# Changes to a minibinder against a sulfocyanin-like domain

The target was the sulfocyanin-like C-terminal domain-containing protein from Actinomycetes.

Target sequence: MWLHKMSYTAMSAVMYAGLGLGGVATGATITPRQQPACTAPPLQGRVVDVSLSEMGSGMMSPGPNPGSHGTRMRLTVTPSSVPAGKVSLRAYNAGALAHEVVVLPLPAGQTPGRRVTGSDGRVSETGSLGEASRTCGAGAGNGIAPGSTSWTTLTLRPGRYELLCNFPGHYAAGMYAELDVTG

Starting binder: DEYGLIDKNGNLTKAFKLIKQQMIDTARAYGLTRAEYEARARKFAAAFGSEEMLRQFEEAGDKYYNQ

In silico complex, binder last:
Amino acid sequence: MWLHKMSYTAMSAVMYAGLGLGGVATGATITPRQQPACTAPPLQGRVVDVSLSEMGSGMMSPGPNPGSHGTRMRLTVTPSSVPAGKVSLRAYNAGALAHEVVVLPLPAGQTPGRRVTGSDGRVSETGSLGEASRTCGAGAGNGIAPGSTSWTTLTLRPGRYELLCNFPGHYAAGMYAELDVTG
Amino acid sequence: DEYGLIDKNGNLTKAFKLIKQQMIDTARAYGLTRAEYEARARKFAAAFGSEEMLRQFEEAGDKYYNQ
Repeated sequence: MWLHKMSYTAMSAVMYAGLGLGGVATGATITPRQQPACTAPPLQGRVVDVSLSEMGSGMMSPGPNPGSHGTRMRLTVTPSSVPAGKVSLRAYNAGALAHEVVVLPLPAGQTPGRRVTGSDGRVSETGSLGEASRTCGAGAGNGIAPGSTSWTTLTLRPGRYELLCNFPGHYAAGMYAELDVTG
Repeated sequence: DEYGLIDKNGNLTKAFKLIKQQMIDTARAYGLTRAEYEARARKFAAAFGSEEMLRQFEEAGDKYYNQ
């Protein structure tokens, strides 16, 4: 069970005549699902693109043997270093599962990916500075649906930060990356 | 590294078990048909080259959809 975050907006499709054709005759009304191609608005500050995927490059470039496939999910950040101040995360879910981006301070000397997970497969979000977890929207929600985007704008002091997905099991499966903020 | 979806011995990890449950929870939340669930399961398992992932997704799907 997705106990703490459910990223999918349940959109029932009640359609009368089909998509956007006005008054469809079939007795169903389209519930808007056209938002799946959501694009972030212009974002303030330094923009960091965050990509979330379970699909390693092995699907696009299958090797001649099974050992070319990955064993971990991926969260990548571009760029990985930005100046202190206003920073906007623009998160795109390229995977098949719901994902999110939670921002935590990363203490000096600490290696990314070493946080303790609880019995539910999640890390503590104590000290969270914010998150992008709202399908086609800003800030916290129930996660980012496959193929969709979420964003958030934070003010970050100089330091190291860990960006991670906290759906059960995802951090342990490799969904984290470091963002360095320079001052 | 003890993390990831497949350990050094080729066995599926605890993290995969949680993700397997997430695949079912997604199917329930969005009312996915069996065919839609199976397509997602095949795509996921193919990304990791794991027949055992596919088998476990199919087993979970059979449990869910045959109710």

All structures and outcomes below were predicted by computation, and no binding was measured.

## Round 1

L5S shortened a leucine in the binder's opening loop, which lay against target Ala173 and shared a backbone hydrogen bond with target Thr71. Predicted affinity was essentially unchanged, and the starting design remained the incumbent. Ser5 held no lasting contact, but the binder shifted and its Tyr3 settled against target Arg72, Ala173 and Gly174, perhaps compensating.

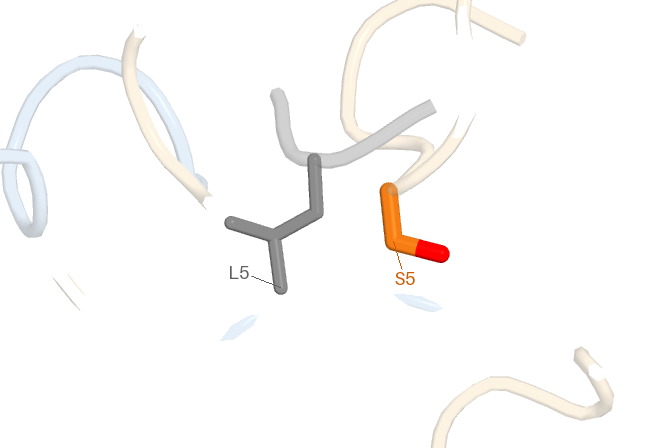
L5S, with no target residue near enough to draw; close-ups show the old side chain in gray, the new in orange and target residues in blue. In every panel, a dashed line is a polar contact in that particular model; the text follows the consensus of the predictions, so the two can differ.

## Round 2

Y30L replaced a tyrosine in the binder's first helix that touched target Thr9 and hydrogen-bonded to its backbone. The variant was a better predicted binder and became the incumbent. Leu30 only grazed target Ala13, while the binder moved and its Ala15 reached target Ala173. The benefit may have come from this repositioning, since the leucine itself touched so little.

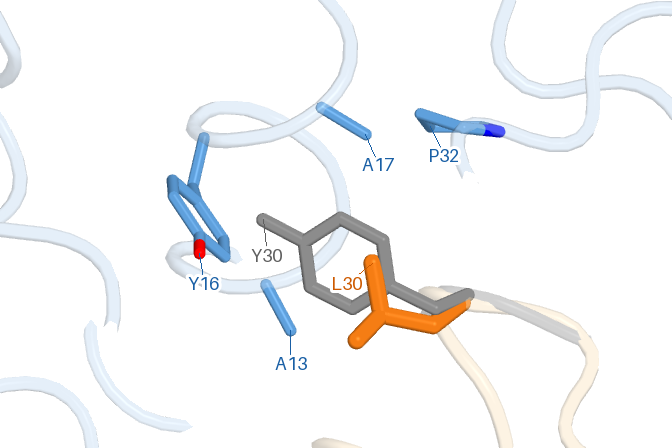
Y30L near target Ala13, Tyr16, Ala17 and Pro32, with the old binder overlaid on the new pose.

## Round 3

I19K put a positive charge in the first helix, where isoleucine had rested on target Met73 and His170. Predicted affinity fell sharply, and the change was discarded. No reliable binding arrangement emerged. Burying a lysine there would probably mean stripping water from its charge without supplying an acidic partner.

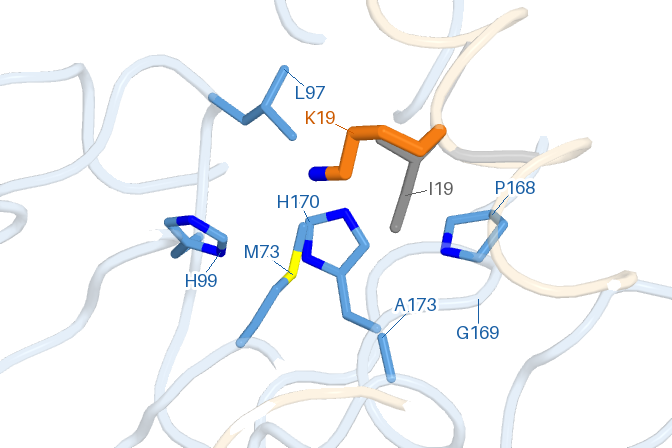
I19K overlaid on the earlier pose, near target Met73, Leu97 and His170.

## Round 4

L18R exchanged the neighboring binder leucine, which lay against target Pro168 and Gly169, for arginine. This design ranked far below the incumbent and was dropped. Its placement on the target was uncertain, but a charged group plausibly made a poor cover for the nonpolar proline ring.

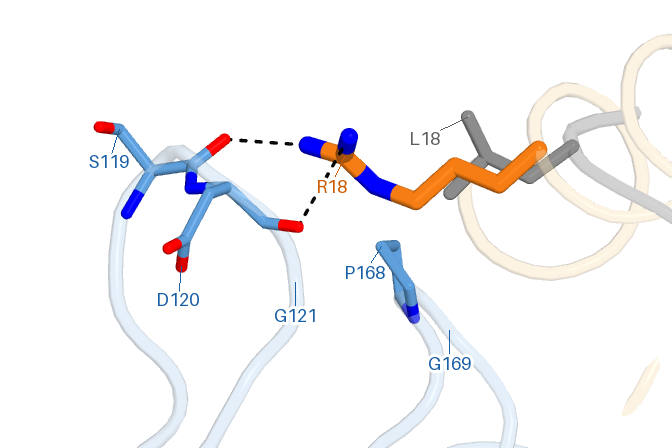
L18R with target Asp120, Pro168 and Gly169.

## Round 5

Y3F removed the hydroxyl from a binder loop tyrosine that brushed target Arg72, Gly113 and Ala172. The variant ranked level with the incumbent, which stayed. In a shifted pose, Phe3 still skimmed Arg72 and Ala172, suggesting that the hydroxyl had contributed little.

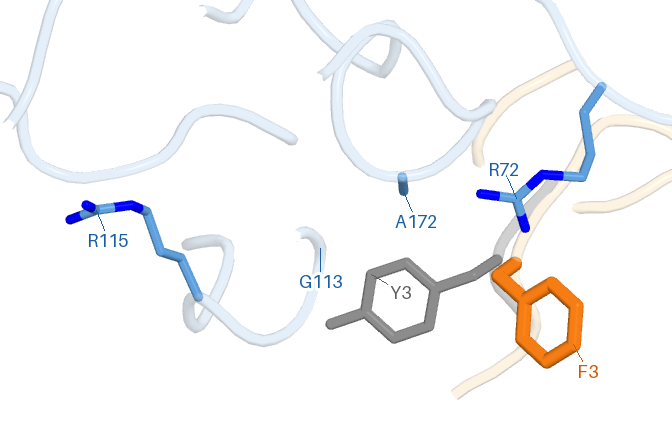
Y3F with target Arg72, Gly113, Arg115 and Ala172.

## Round 6

L18K substituted lysine for the binder leucine covering target Pro168 and Gly169. The result was a much poorer predicted binder, so leucine was retained. As with arginine, no dependable pose was found. Both results suggested that this site preferred nonpolar contact to positive charge, even with target Asp120 nearby.

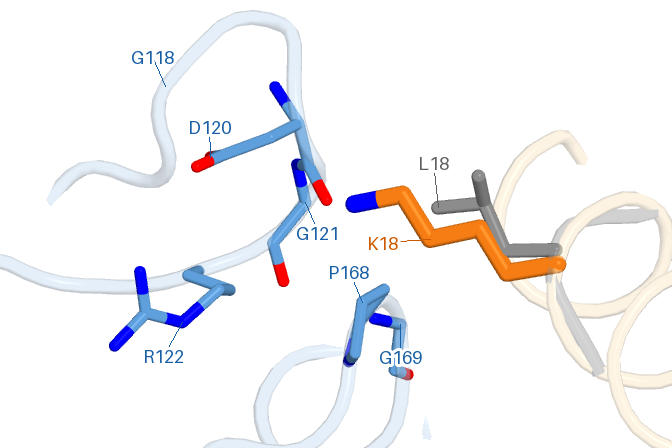
L18K overlaid on the earlier pose, near target Asp120, Pro168 and Gly169.

## Round 7

K14V replaced a first-helix lysine that lightly touched target Gly118 and Ser119. Predicted affinity hardly moved, and the incumbent stood. The pose shifted and Val14 made no persistent contact, consistent with a peripheral position.

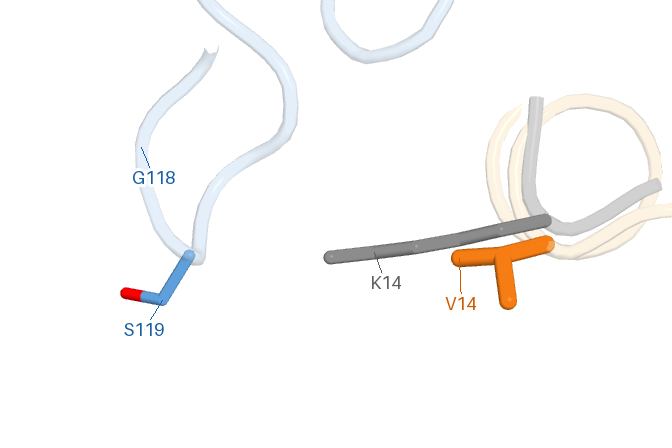
K14V with target Gly118 and Ser119.

## Round 8

G49N added a side chain to the loop after the binder's second helix, where glycine just reached target Pro62 and His69. The variant was predicted to bind about as tightly and was not adopted. Asn49 found no stable partner, and binder Ala15 lost contact with target Ala173 at no evident cost.

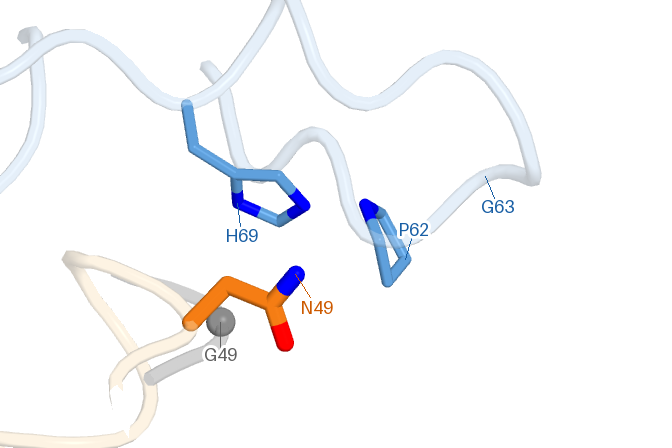
G49N with target Pro62, Gly63 and His69.

## Round 9

A29E lengthened a first-helix residue that had only glancing contact with target Ala13 and Val14. The ranking stayed much the same, as did the incumbent. Glu29 lay against target Ser7 and Thr9, but neither offered a complementary charge, which may explain why the extra contact earned nothing.

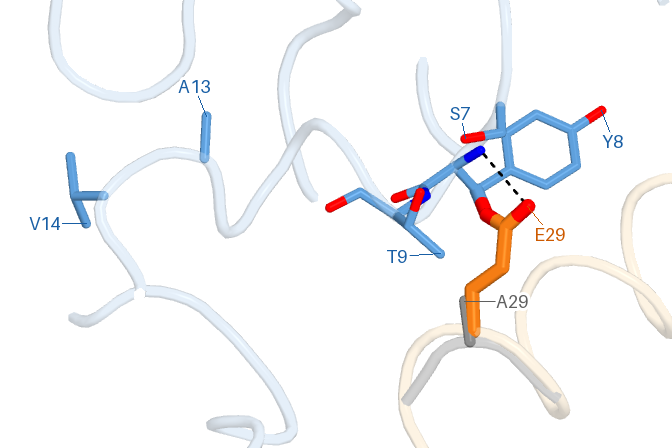
A29E with target Ser7, Thr9, Ala13 and Val14.

## Round 10

F44Y added a hydroxyl to a second-helix phenylalanine nestled among target Glu54, Met73 and Leu97. It was predicted to destabilize the complex severely and was rejected. The binder shifted, and Tyr44 kept only the Glu54 contact. The hydroxyl probably could not be accommodated beside the greasy methionine and leucine, displacing the ring from both.

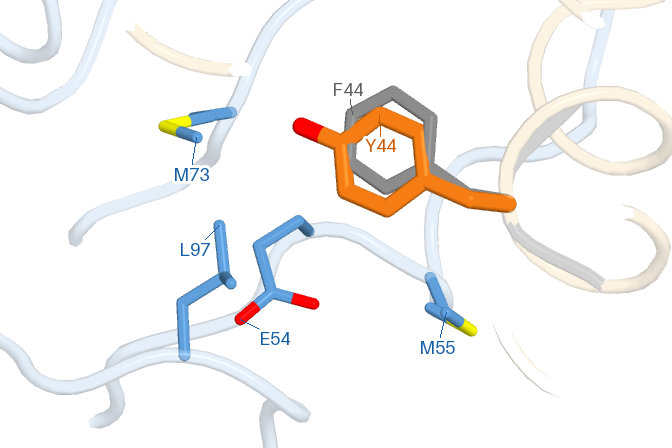
F44Y near target Glu54, Met73 and Leu97, with the old binder overlaid on the new pose.

## Round 11

D25E extended a first-helix aspartate that had no regular target contact. Predicted affinity held steady, so the aspartate stayed. Glu25 touched and hydrogen-bonded to target Thr9, but an exposed bond may gain little over the bonds to water it replaces.

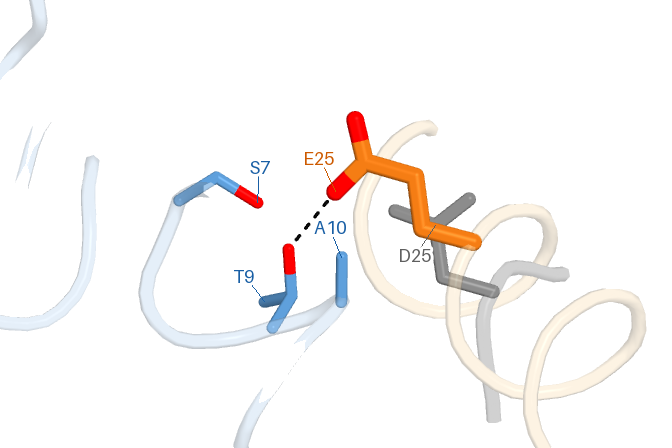
D25E with target Ser7, Thr9 and Ala10.

## Round 12

L5Y placed an aromatic ring at the binder loop position that touched target Ala173 and bonded through its backbone to target Thr71. The design was predicted to bind far more weakly and was set aside. It had no trustworthy pose. Because serine had been tolerated, excess bulk seemed a likelier cause than the loss of leucine.

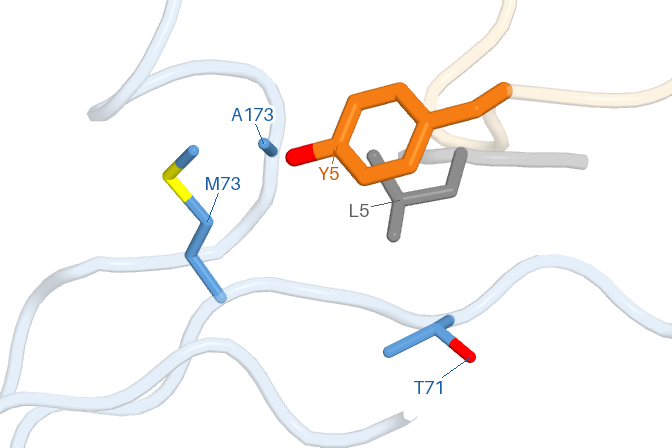
L5Y with target Thr71, Met73 and Ala173.

## Round 13

A47Q enlarged a second-helix alanine resting on target Met55. It ranked alongside the incumbent without displacing it. Gln47 kept that contact, and a shift brought binder Leu32 against target Arg33, which also formed a salt bridge with binder Glu36. Why these additions brought no predicted gain was unclear.

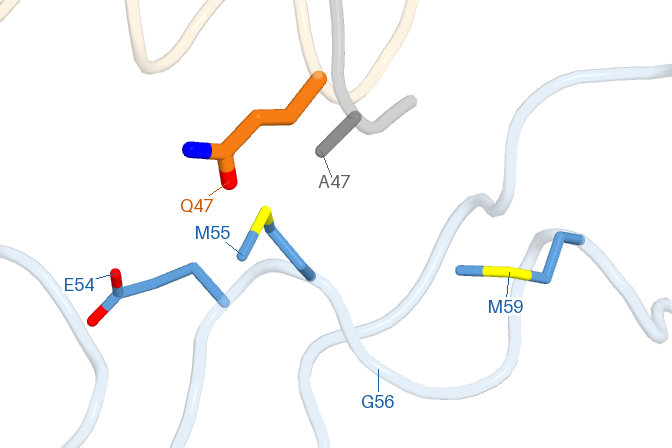
A47Q with target Glu54, Met55, Gly56 and Met59.

## Round 14

G4D replaced a binder loop glycine whose backbone hydrogen-bonded to that of target Ala172. Predicted affinity dropped steeply, and glycine was kept. Asp4 gained a hydrogen bond to target Thr71 and a salt bridge to target Arg72, but the backbone bond disappeared and the pose moved. The loop may have needed glycine's small size or flexibility more than these polar contacts.

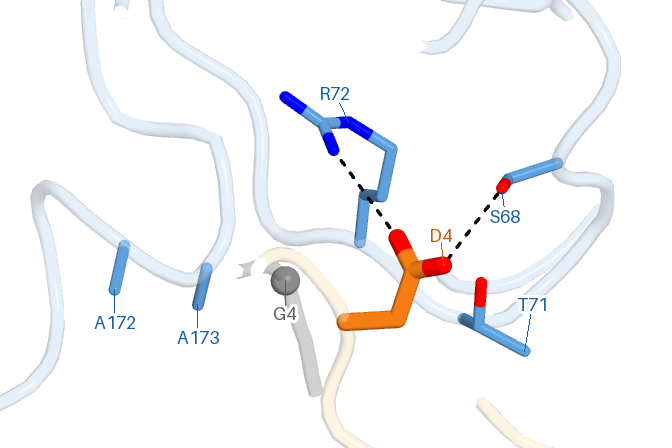
G4D with target Thr71, Arg72, Ala172 and Ala173.

## Round 15

T26D introduced a negative charge at a first-helix threonine with no consistent target contact in the incumbent. The variant was predicted to bind much more tightly and took over as incumbent. Asp26 hydrogen-bonded to the backbone of target Ala98, and binder Ile19 gained contact with target Leu97, although binder Ala15 left target Ala173. A short carboxylate is a good acceptor for a backbone NH and probably anchored the helix to this loop.

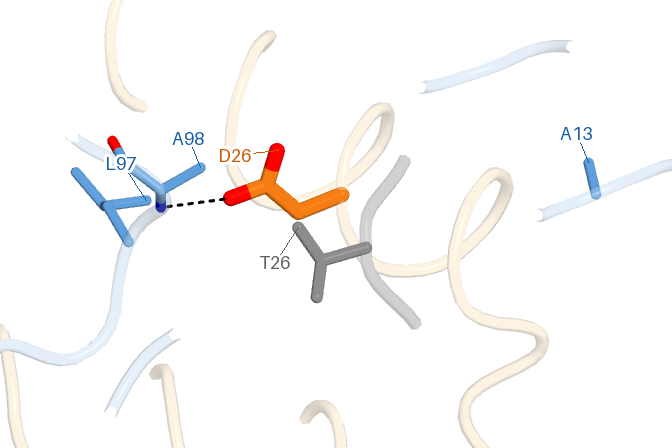
T26D with target Ala13, Leu97 and Ala98.

## Round 16

A15I enlarged a first-helix alanine that sat against target Gly169. Predicted affinity rose, and the change was carried forward. Ile15 covered both Gly169 and target Ala172, whose small size likely left room for a branched hydrophobic group. The gain came despite the loss of several contacts, including the backbone bond between binder Gly4 and Ala172.

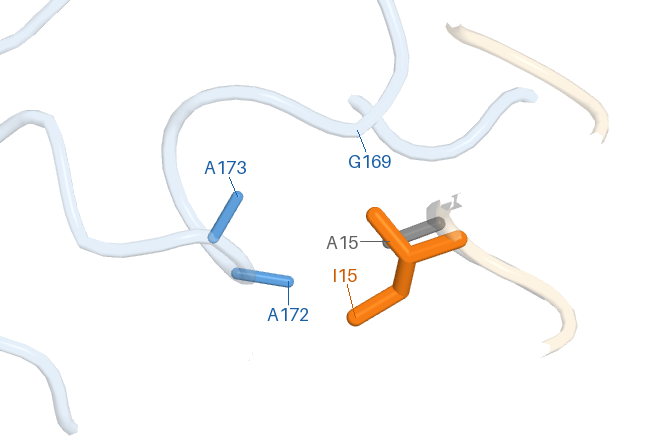
A15I with target Gly169, Ala172 and Ala173.

## Round 17

I19A+A29R+L30F+K63F changed the first and third helices together. Binder Ile19 had lain against target Met73 and Leu97, and binder Leu30 had grazed target Arg33, while binder Ala29 and Lys63 lacked lasting contacts. The combination was predicted to stabilize the complex and became the incumbent.

In the shifted pose, Arg29 hydrogen-bonded to the backbone of target Asn142 and lay against that residue and target Phe167. Phe30 covered target Ala98 and Ala145, and Phe63 stayed clear of the target. Ala19 only skimmed its former partners, while binder Leu5 reached Met73. The broader contact at positions 29 and 30 was a plausible source of the gain, but no single change could be credited.

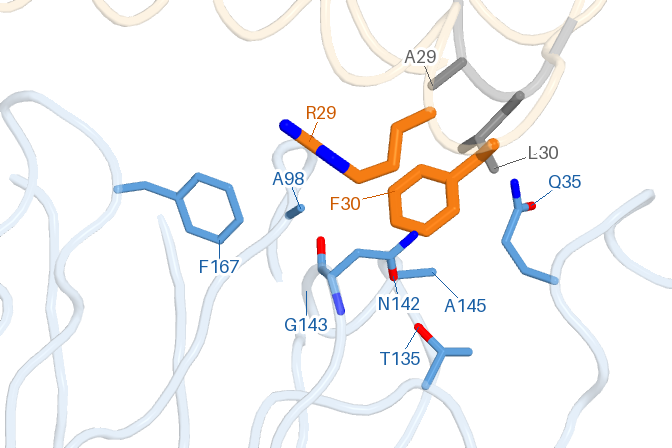
L30F and A29R with target Ala98, Asn142, Ala145 and Phe167.

## Round 18

F57Y added a hydroxyl to a third-helix phenylalanine with no sustained target contact. The variant was an equivalent predicted binder, and the incumbent was retained. Tyr57 did not engage the target either, which probably explained the indifference.

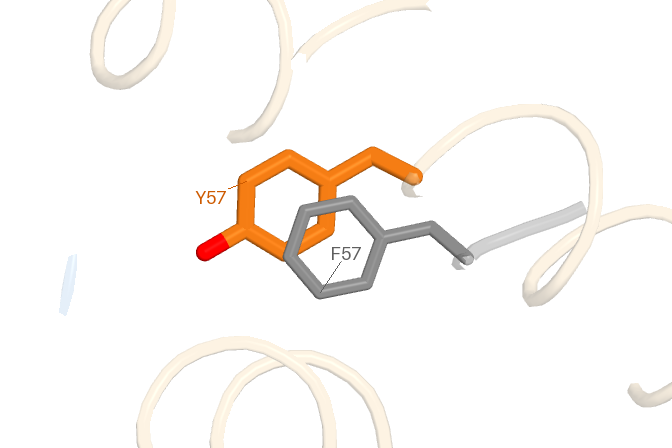
F57Y, with no target residue close enough to be shown.

## The resulting design

The best design came from round 17 and carried A15I+I19A+T26D+A29R+Y30F+K63F relative to the start. It ranked far higher than the starting binder, and its interface was predicted with confidence.

Final binder: DEYGLIDKNGNLTKIFKLAKQQMIDDARRFGLTRAEYEARARKFAAAFGSEEMLRQFEEAGDFYYNQ

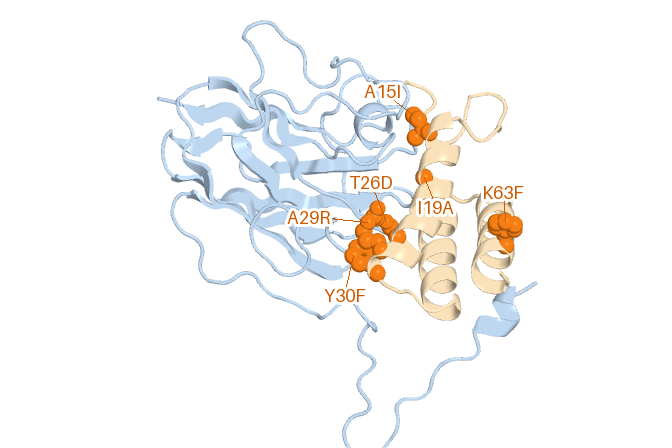
The final complex, with the target in pale blue, the binder in pale orange and side chains that differ from the start as orange spheres.

## What the target wants

The predictions favored nonpolar side chains at the heart of the interface: binder Phe44 against target Met73 and Leu97, binder Leu18 on target Pro168, and binder Ile15 over target Ala172 and Ala173. Among polar changes, the clearest preference was for aspartate at binder position 26, bonded to the backbone of target Ala98. Binder Arg29 and Phe30 extended the interface toward target Asn142 and Ala145, though they were tested only within a combination.

Other binder residues held contacts from start to finish but were never varied. Gln22 hydrogen-bonded to target Ala98 and His170, Met23 touched target Leu97, and Phe48 lay against target Glu54, Thr71 and Arg72.

The predictions disfavored positive charge at binder positions 18 and 19, tyrosine at 5 or 44, and aspartate in place of Gly4. Added peripheral contacts, even hydrogen bonds and salt bridges, often left predicted affinity unchanged.